# Side-chain swaps in a minibinder against an LVIVD repeat protein

A site built from strands and loops poses a mixed chemical problem: polar groups need new partners when water is displaced, while nonpolar side chains need neighbours of matching shape. Here that site belongs to an LVIVD repeat-containing protein from Eubacteriales, possibly a single domain of it, and the binder has 69 residues.

Target sequence: MNMIGIVEVTDPSNPSLISVLPYPEVPEGYTHGQNFNIVDGVRCPFGPHNMFDAMGPDWYECRTDRIYNAYFNAGLRIYDVSDPFVPKEIAYFLPPDPEKDLFNNADGTLVPGPRVAITEDVLVDDRGYIYVDTYMDGVYILKCTC

Starting binder: PPGLTPAQRRRLEERMVERVREYQEETGLADYIRRNRIILIVYRFDPEQLPDGDFDVDILSYRLLTPPQ

Modelled complex:
């Protein structure tokens, strides 16, 4: 199980773990199991992946109180970190189940796997639109009402 | 979050210091922190390797989580 920690490094020789982001929980009515690690009875490579880097181009969302993370089969996770000692999950997006249960293997061939969307990347523009890239299922465009 | 004992937390902190030092030497992160007064860096870690195994800490992002004042 992979988690995200917030580390304070004001002194680079003395980093300190000050909190851990809330662990993603399956939503009410989730049909693929009781957690994201075991999906339809199969161990899934669950974990946090790409995080939106607000330090990019000028047209990126530029705020310091939020984290947007692509969390593989746990979808997009959005956190309020205005108090970095007490991070809170404020929203999530689970893309719909894909029509095909395809995964790549090490030789680049596709093999059947659990039929769940895999969230791989996230970008937020300066209007607040969120672009969620999924494995072989396209891009979703969202606006958080949070 | 559930599941981190004091021993697991100490081992995680030890590995974080080690990883930050390596990253600073390669990338100049310390210079960025001084110029930008970064208080927080976001890490990914695998608690399944704690406390007994070797484990990795990846830097997912570094950024200013609190505006400089």
């Amino acid at each position: 199980m992979n988690m995200i920690g917030i580390v304070e490094v004001t002194d680079p020789s003395n980093p300190s773990l000050i909190s851990v982001l809330p662990y993603p929980e399956v939503p009410e009515g989730y049909t693929h199991g009781q957690n994201f690690n075991i999906v339809d009875g199969v161990r899934c490579p669950f974990g946090p992946h790409n995080m939106f880097d607000a330090m990019g181009p000028d047209w990126y969302e530029c705020r310091t109180d939020r984290i947007y993370n692509a969390y593989f089969n746990a979808g997009l996770r959005i956190y309020d970190v205005s108090d970095p000692f007490v991070p809170k999950e404020i929203a999530y997006f689970l893309p719909p189940d894909p029509e095909k249960d395809l995964f790549n293997n090490a030789d680049g061939t596709l093999v059947p796997g659990p039929r769940v969307a895999i969230t791989e990347d996230v970008l937020v523009d300066d209007r607040g639109y969120i672009y969620v890239d999924t494995y072989m299922d396209g891009v979703y465009i969202l606006k958080c009402t949070c | 979050p559930p599941g981190l004992t004091p021993a697991q937390r100490r081992r995680l902190e030890e590995r974080m210091v080690e990883r930050v030092r390596e990253y600073q030497e390669e990338t100049g992160l310390a210079d960025y922190i001084r110029r930008n007064r970064i208080i927080l860096i976001v890490y990914r870690f695998d608690p399944e390797q704690l406390p007994d195994g070797d484990f990795d800490v990846d830097i997912l992002s570094y950024r200013l989580l609190t505006p400089p004042q």

However plausible they look, all the structures and binding effects here are computed, not measured. Each design applies its swaps to the running best, initially the starting binder.

## R9W/I41Y

R9W/I41Y leaves predicted binding about the same. The swaps put aromatic rings in the binder's first helix and first strand. Neither this design nor the start has a reliable placement on the target, so there are no contacts to compare, and the start remains the running best.

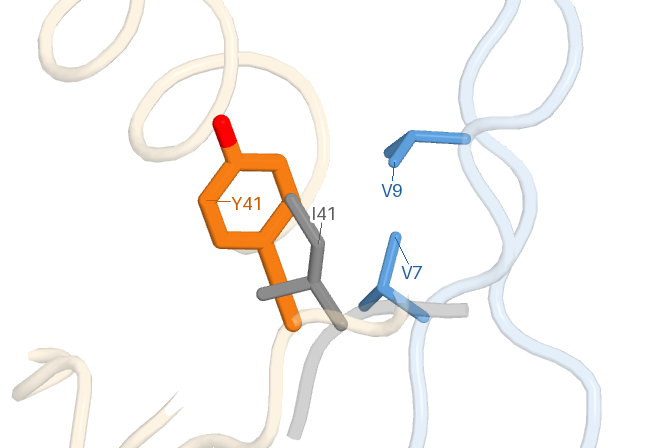
I41Y, with the old side chain in gray, the new one in orange, and target Val7 and Val9 in blue. The close-ups each come from a single predicted structure, whose polar contacts are dashed; the description keeps to bonds found in a majority of the models.

## L4H/V20I

With L4H/V20I, the design is about as likely to bind, by the model. Binder Ile20, in the first helix, rests against target Pro15, while His4 in the binder's opening loop finds no consistent partner. Neither swap is kept.

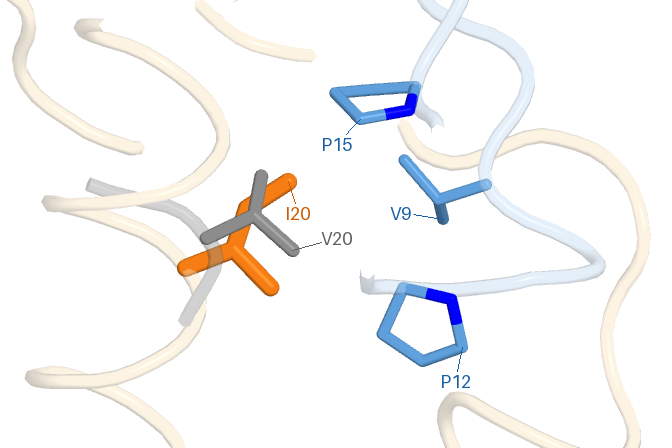
V20I with target Val9, Pro12 and Pro15.

## L4I/L60S

L4I/L60S is inferior by the score and is dropped. Serine removes a hydrophobic side chain from the binder's second strand, but without a trustworthy placement, contacts cannot explain the decline.

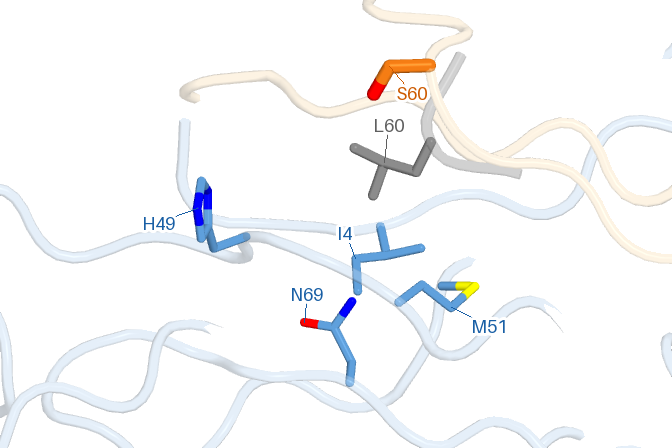
L60S with target Ile4, His49, Met51 and Asn69.

## E48G/L64F

Predicted binding is essentially unchanged by E48G/L64F. Phe64, on the binder's second strand, lies against target Met55, and binder Gly48 makes no lasting contact. The start is still the running best.

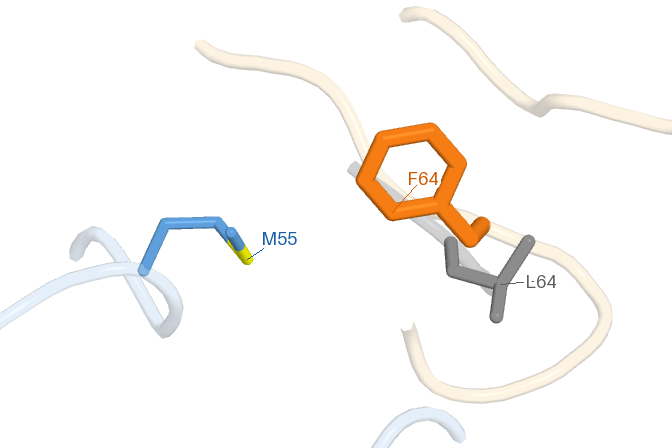
L64F with target Met55.

## E13V/F45K

E13V/F45K comes out level by the score and is not kept. The first helix loses a charge and the first strand gains one, but the binder's position on the target remains uncertain.

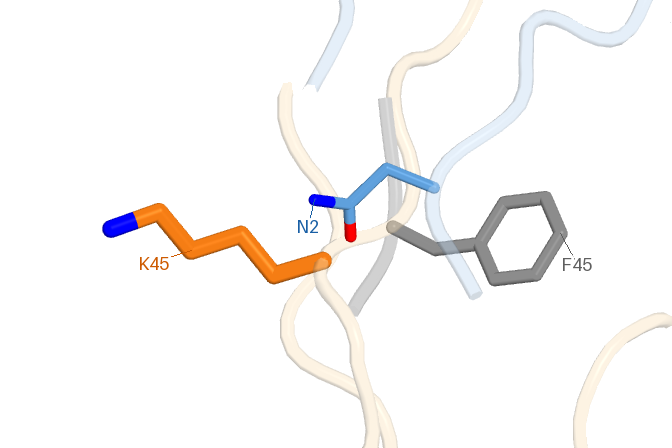
F45K with target Asn2, the old binder overlaid on the new pose.

## I41G/L65R

I41G/L65R is far more likely to bind, by the model, and becomes the running best. The binder now takes a defined position, with its Gly41 hydrogen bonding to target Val7, backbone to backbone, as paired strands do. Binder Arg65, in a loop, only grazes target Met55. That backbone bond does not require glycine, so the contacts do not reveal which swap matters, or why.

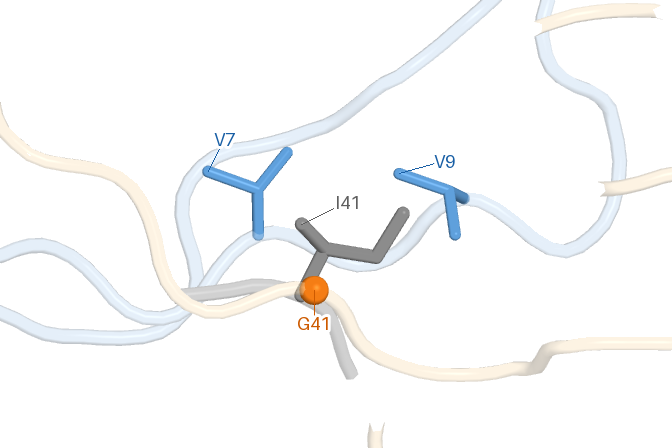
I41G with target Val7 and Val9.

## M16W/A30G

Predicted binding is far weaker with M16W/A30G, which is discarded. In the running best, binder Met16 sits against target Met3 and Leu17, and binder Ala30 brushes target Pro12. After the swaps, no reliable placement remains. A rigid indole may not fit where flexible methionine does, though glycine could also loosen the second helix.

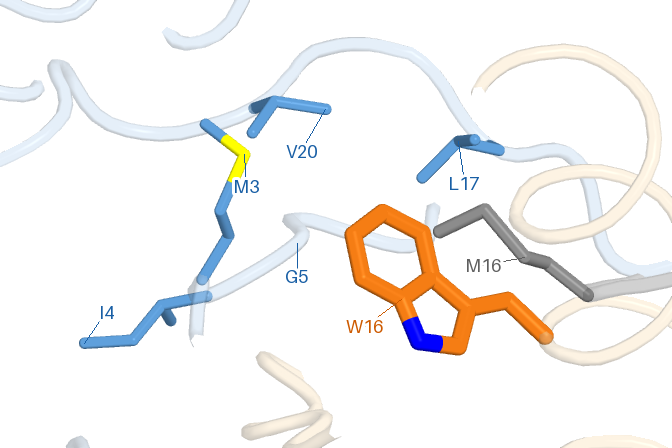
M16W with target Met3, Ile4, Gly5 and Leu17.

## I39E/D46E

I39E/D46E gives stronger predicted binding and is carried forward. The direct contacts stay the same: binder position 39 keeps its backbone hydrogen bond to target Val9, and position 46 still meets target Asn2.

Elsewhere, binder Pro1 gains contact with target Met3, and binder Arg44 with target Ile4 and His49. Binder Gln24, Leu40 and Phe55 lose their links to target Pro12, Ile6 and Met3, respectively. Neither glutamate shows a salt bridge to the target, so the benefit may be indirect, perhaps through how the strand sits.

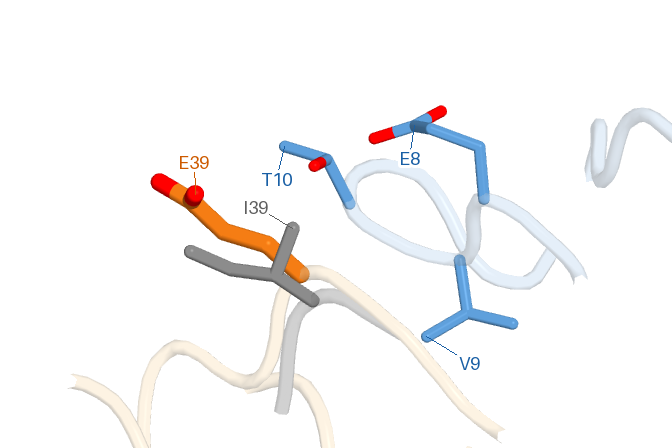
I39E with target Glu8, Val9 and Thr10.

## F45R/R65K

F45R/R65K is far inferior by the score and is dropped. Beforehand, binder Phe45 pairs with the backbone of target Met3 and covers Met3 and Gly5. Binder Arg65 touches target Thr64 and hydrogen bonds to the backbone of Val81. Afterwards, the binder has no dependable position. Putting a charge on the nonpolar patch under Phe45 is a plausible cause, but the shorter lysine may contribute.

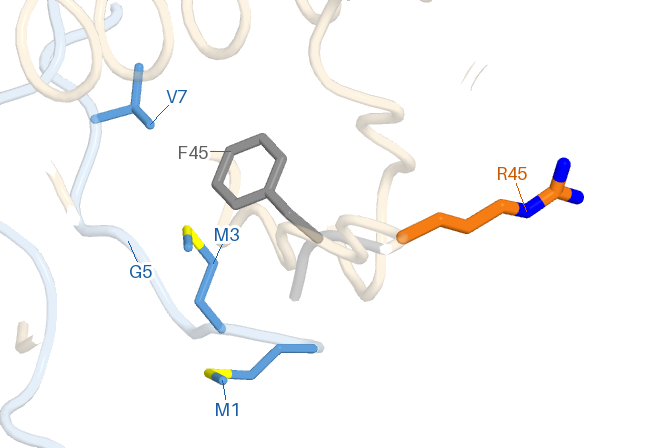
F45R overlaid on the earlier design's pose, with target Met1, Met3, Gly5 and Val7.

## R21E/F45Q

By the model, R21E/F45Q is less likely to bind, so the running best stands. Binder Glu21 meets target Ser13 and Pro15 as arginine does. Binder Gln45 keeps the backbone bond to target Met3 but loses the ring's packing on Met3 and Gly5, and binder Met16 parts from target Leu17. This again suggests that position 45 prefers a nonpolar side chain, although the charge reversal at 21 clouds the comparison.

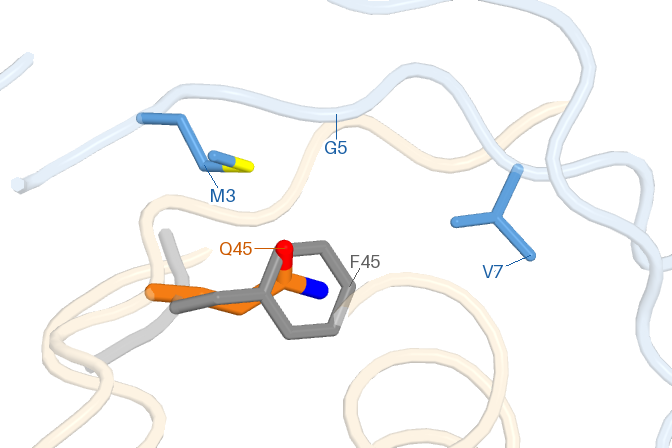
F45Q with target Met3, Gly5 and Val7.

## V20L/R34D

V20L/R34D makes predicted binding much weaker and is not kept. Binder Leu20 retains valine's partners, target Val7 and Pro15, but binder Asp34 only skims target Pro12, where arginine lies against the ring. Binder Val17 also loses target Ser16 and Leu17. The larger leucine may displace the first helix, or short, negative aspartate may suit the second helix poorly.

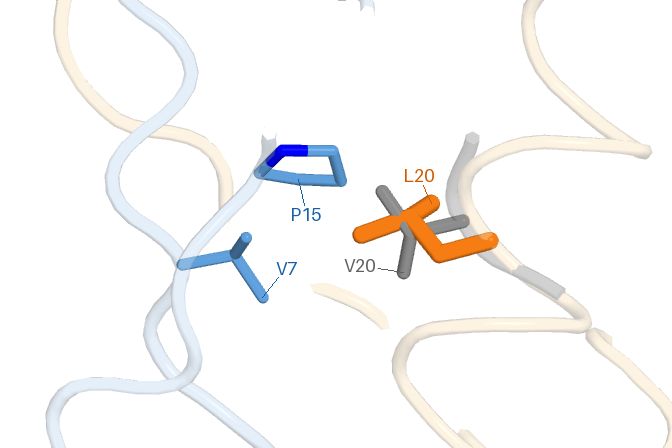
V20L with target Val7 and Pro15.

## P2A/L40Y

P2A/L40Y makes little difference to predicted binding. Binder Tyr40 keeps leucine's contacts with target Glu8 and Pro84 and adds Ile6, while binder Ala2 gives up proline's contact with target Met1. The changes may offset each other or both be minor, and neither is carried forward.

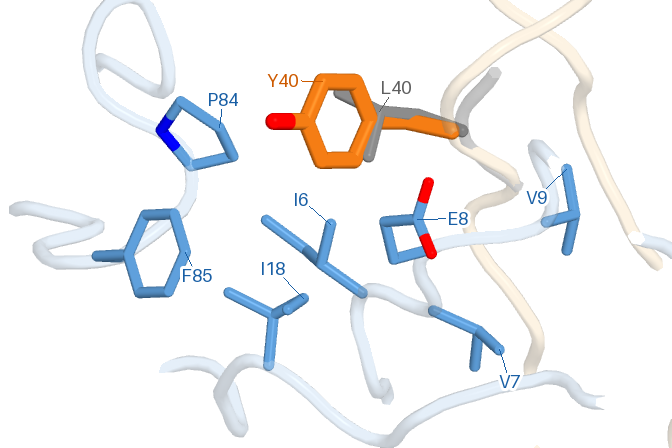
L40Y with target residues including Ile6, Glu8 and Pro84.

## L40I/R63K

By the score, L40I/R63K roughly ties with the running best, which stays. Binder Ile40 holds target Pro84 but loses Glu8. Binder Arg63 hydrogen bonds to the backbones of target Phe52 and Arg66, whereas lysine keeps the Arg66 bond and leans on Met51. Another long, positive hydrogen-bond donor appears able to do much of the same job.

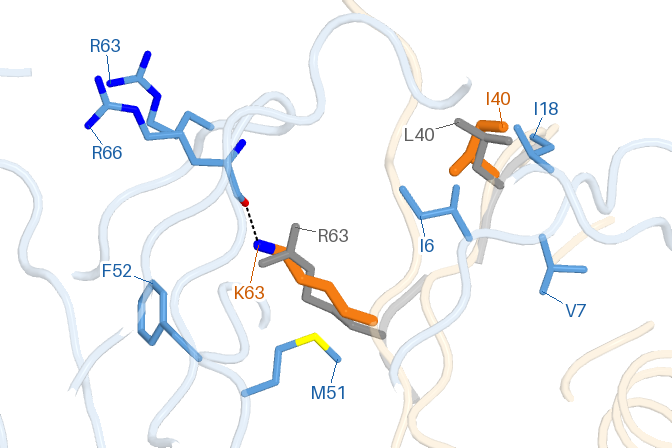
R63K and L40I with target residues including Ile6, Met51, Phe52 and Arg66.

## P1I/V20I

Predicted binding is weaker for P1I/V20I, which is set aside. Binder Pro1 rests on target Met3, while Ile1 only brushes target Tyr23. Binder Ile20 still meets target Val7 and Pro15, but binder Val17 loses target Ser16 and Leu17, as in the Leu20 design. Extra bulk at 20 may nudge a seated helix, a cost that the poorly placed start might have hidden in L4H/V20I. The terminal swap could equally be responsible.

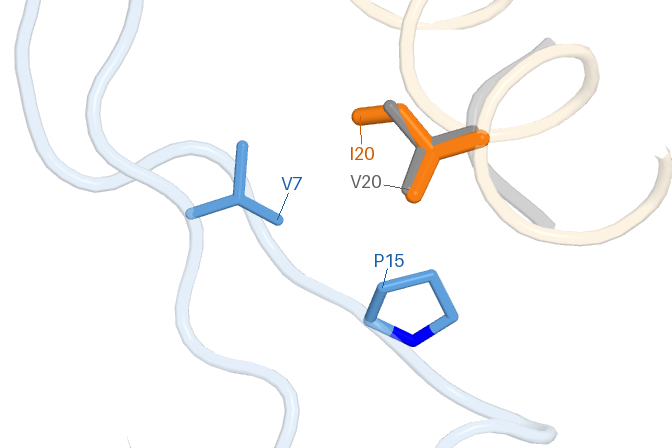
V20I with target Val7 and Pro15.

## L12M/Y43H

L12M/Y43H is much less likely to bind, by the model, and is dropped. Binder Leu12 has only a glancing contact with target Met3, whereas binder Tyr43 pairs with the backbone of target Gly5 and covers Val7. The swapped design cannot be placed reliably. Tyrosine's central position makes the smaller, more polar histidine the likelier cause, though this is an inference.

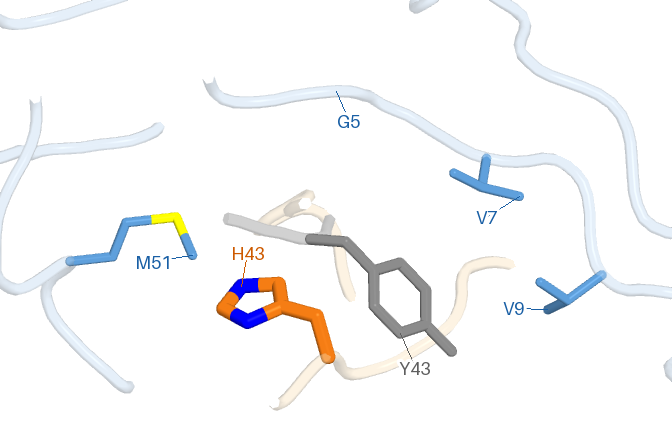
Y43H overlaid on the earlier design's pose, with target Gly5, Val7, Val9 and Met51.

## R34Q/L60A

With R34Q/L60A, predicted binding holds steady and the running best is unchanged. Binder Gln34 lies against target Pro12 as arginine does, and binder Ala60 loses only a faint touch on target Asn2. A positive charge at 34 therefore looks dispensable, and reaching the proline may matter more.

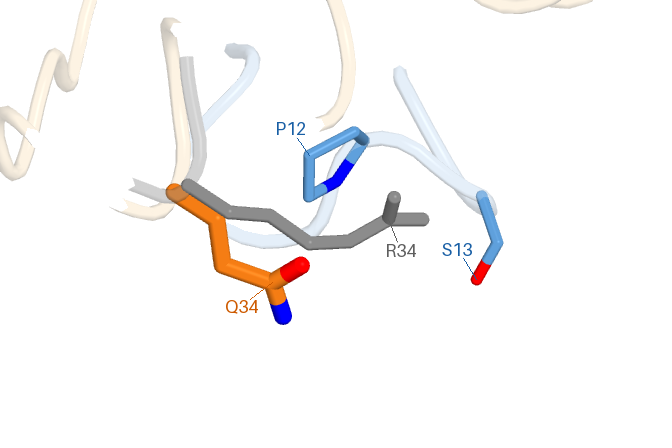
R34Q with target Pro12 and Ser13.

## G41I/R65L

G41I/R65L is superior by the score and becomes the running best. Binder Ile41 keeps the backbone bond to target Val7 and adds packing against Val9. Binder Leu65 trades arginine's contact with target Thr64 and its bond to Val81 for nonpolar contact with Ile6 and Val81. Binder Gln24 also regains its bond to the backbone of target Pro12, though a few other contacts lapse.

Better burial of hydrophobic surface is a reasonable explanation. Both swaps restore starting residues, so the preferred pair at 41 and 65 reverses once I39E/D46E is present.

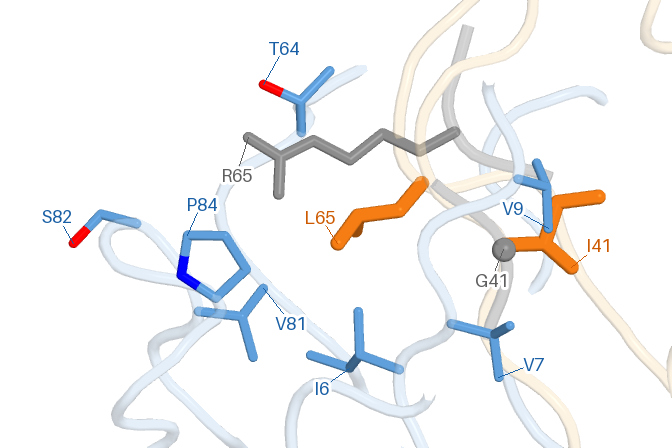
R65L and G41I with target residues including Ile6, Val7, Val9, Thr64 and Val81.

## A30G/V42L

A30G/V42L is about equally likely to bind, by the model, and is not kept. Binder Leu42 adds target Ile4 and Ile6 to valine's partners, Met51 and Ile67. Meanwhile, binder Gly30 nearly loses target Pro12, and binder Arg63 loses its bond to target Arg66. The tolerance of A30G here points toward tryptophan as the problem in M16W/A30G, although the backgrounds differ.

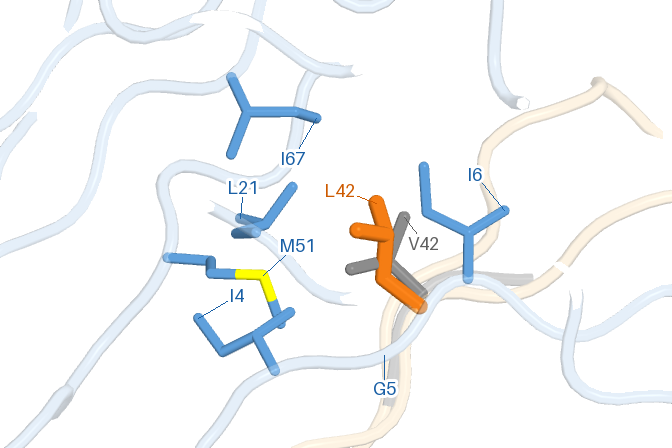
V42L with target residues including Ile4, Ile6, Met51 and Ile67.

## The overall best design

The best design is the one produced by G41I/R65L. It differs from the start only by I39E/D46E, yet it has far stronger predicted binding and a confidently modelled interface. No design separates the effects of the two glutamates.

Final binder: PPGLTPAQRRRLEERMVERVREYQEETGLADYIRRNRIELIVYRFEPEQLPDGDFDVDILSYRLLTPPQ

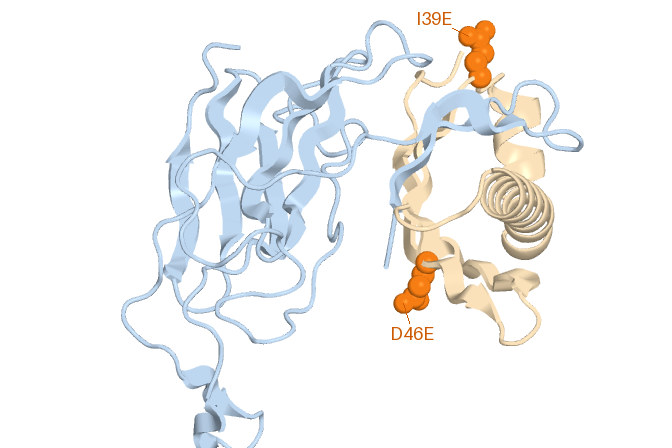
The whole final complex, with the target in pale blue, the binder in pale orange and the I39E/D46E side chains as orange spheres.

## What this target wants from a binder

The predictions favor a strand laid alongside the target's N-terminal strand, with binder positions 39, 41, 43 and 45 bonding through their backbones to target Val9, Val7, Gly5 and Met3. Nonpolar or aromatic side chains suit this stretch: binder Ile41 against target Val9, valine or leucine at 42 against target Met51 and Ile67, and binder Tyr43 over target Val7, with phenylalanine retained at 45. Glutamates at 39 and 46 are favored as a pair.

In the helices, binder Met16, Val17 and a compact Val20 cover the patch formed by target Met3, Val7, Pro15 and Leu17, while arginine or glutamine at 34 reaches target Pro12. Further along, the predictions favor arginine or lysine at 63 to bond with target backbone. With the glutamates and Ile41 in place, they favor leucine at 65 against target Ile6 and Val81.

They disfavor designs with charged or polar residues at 45, histidine at 43, tryptophan at 16, extra bulk at 20 in a seated helix, or aspartate at 34. Each warning comes from paired swaps and is provisional, especially as the same residues can fare differently when the rest of the binder changes.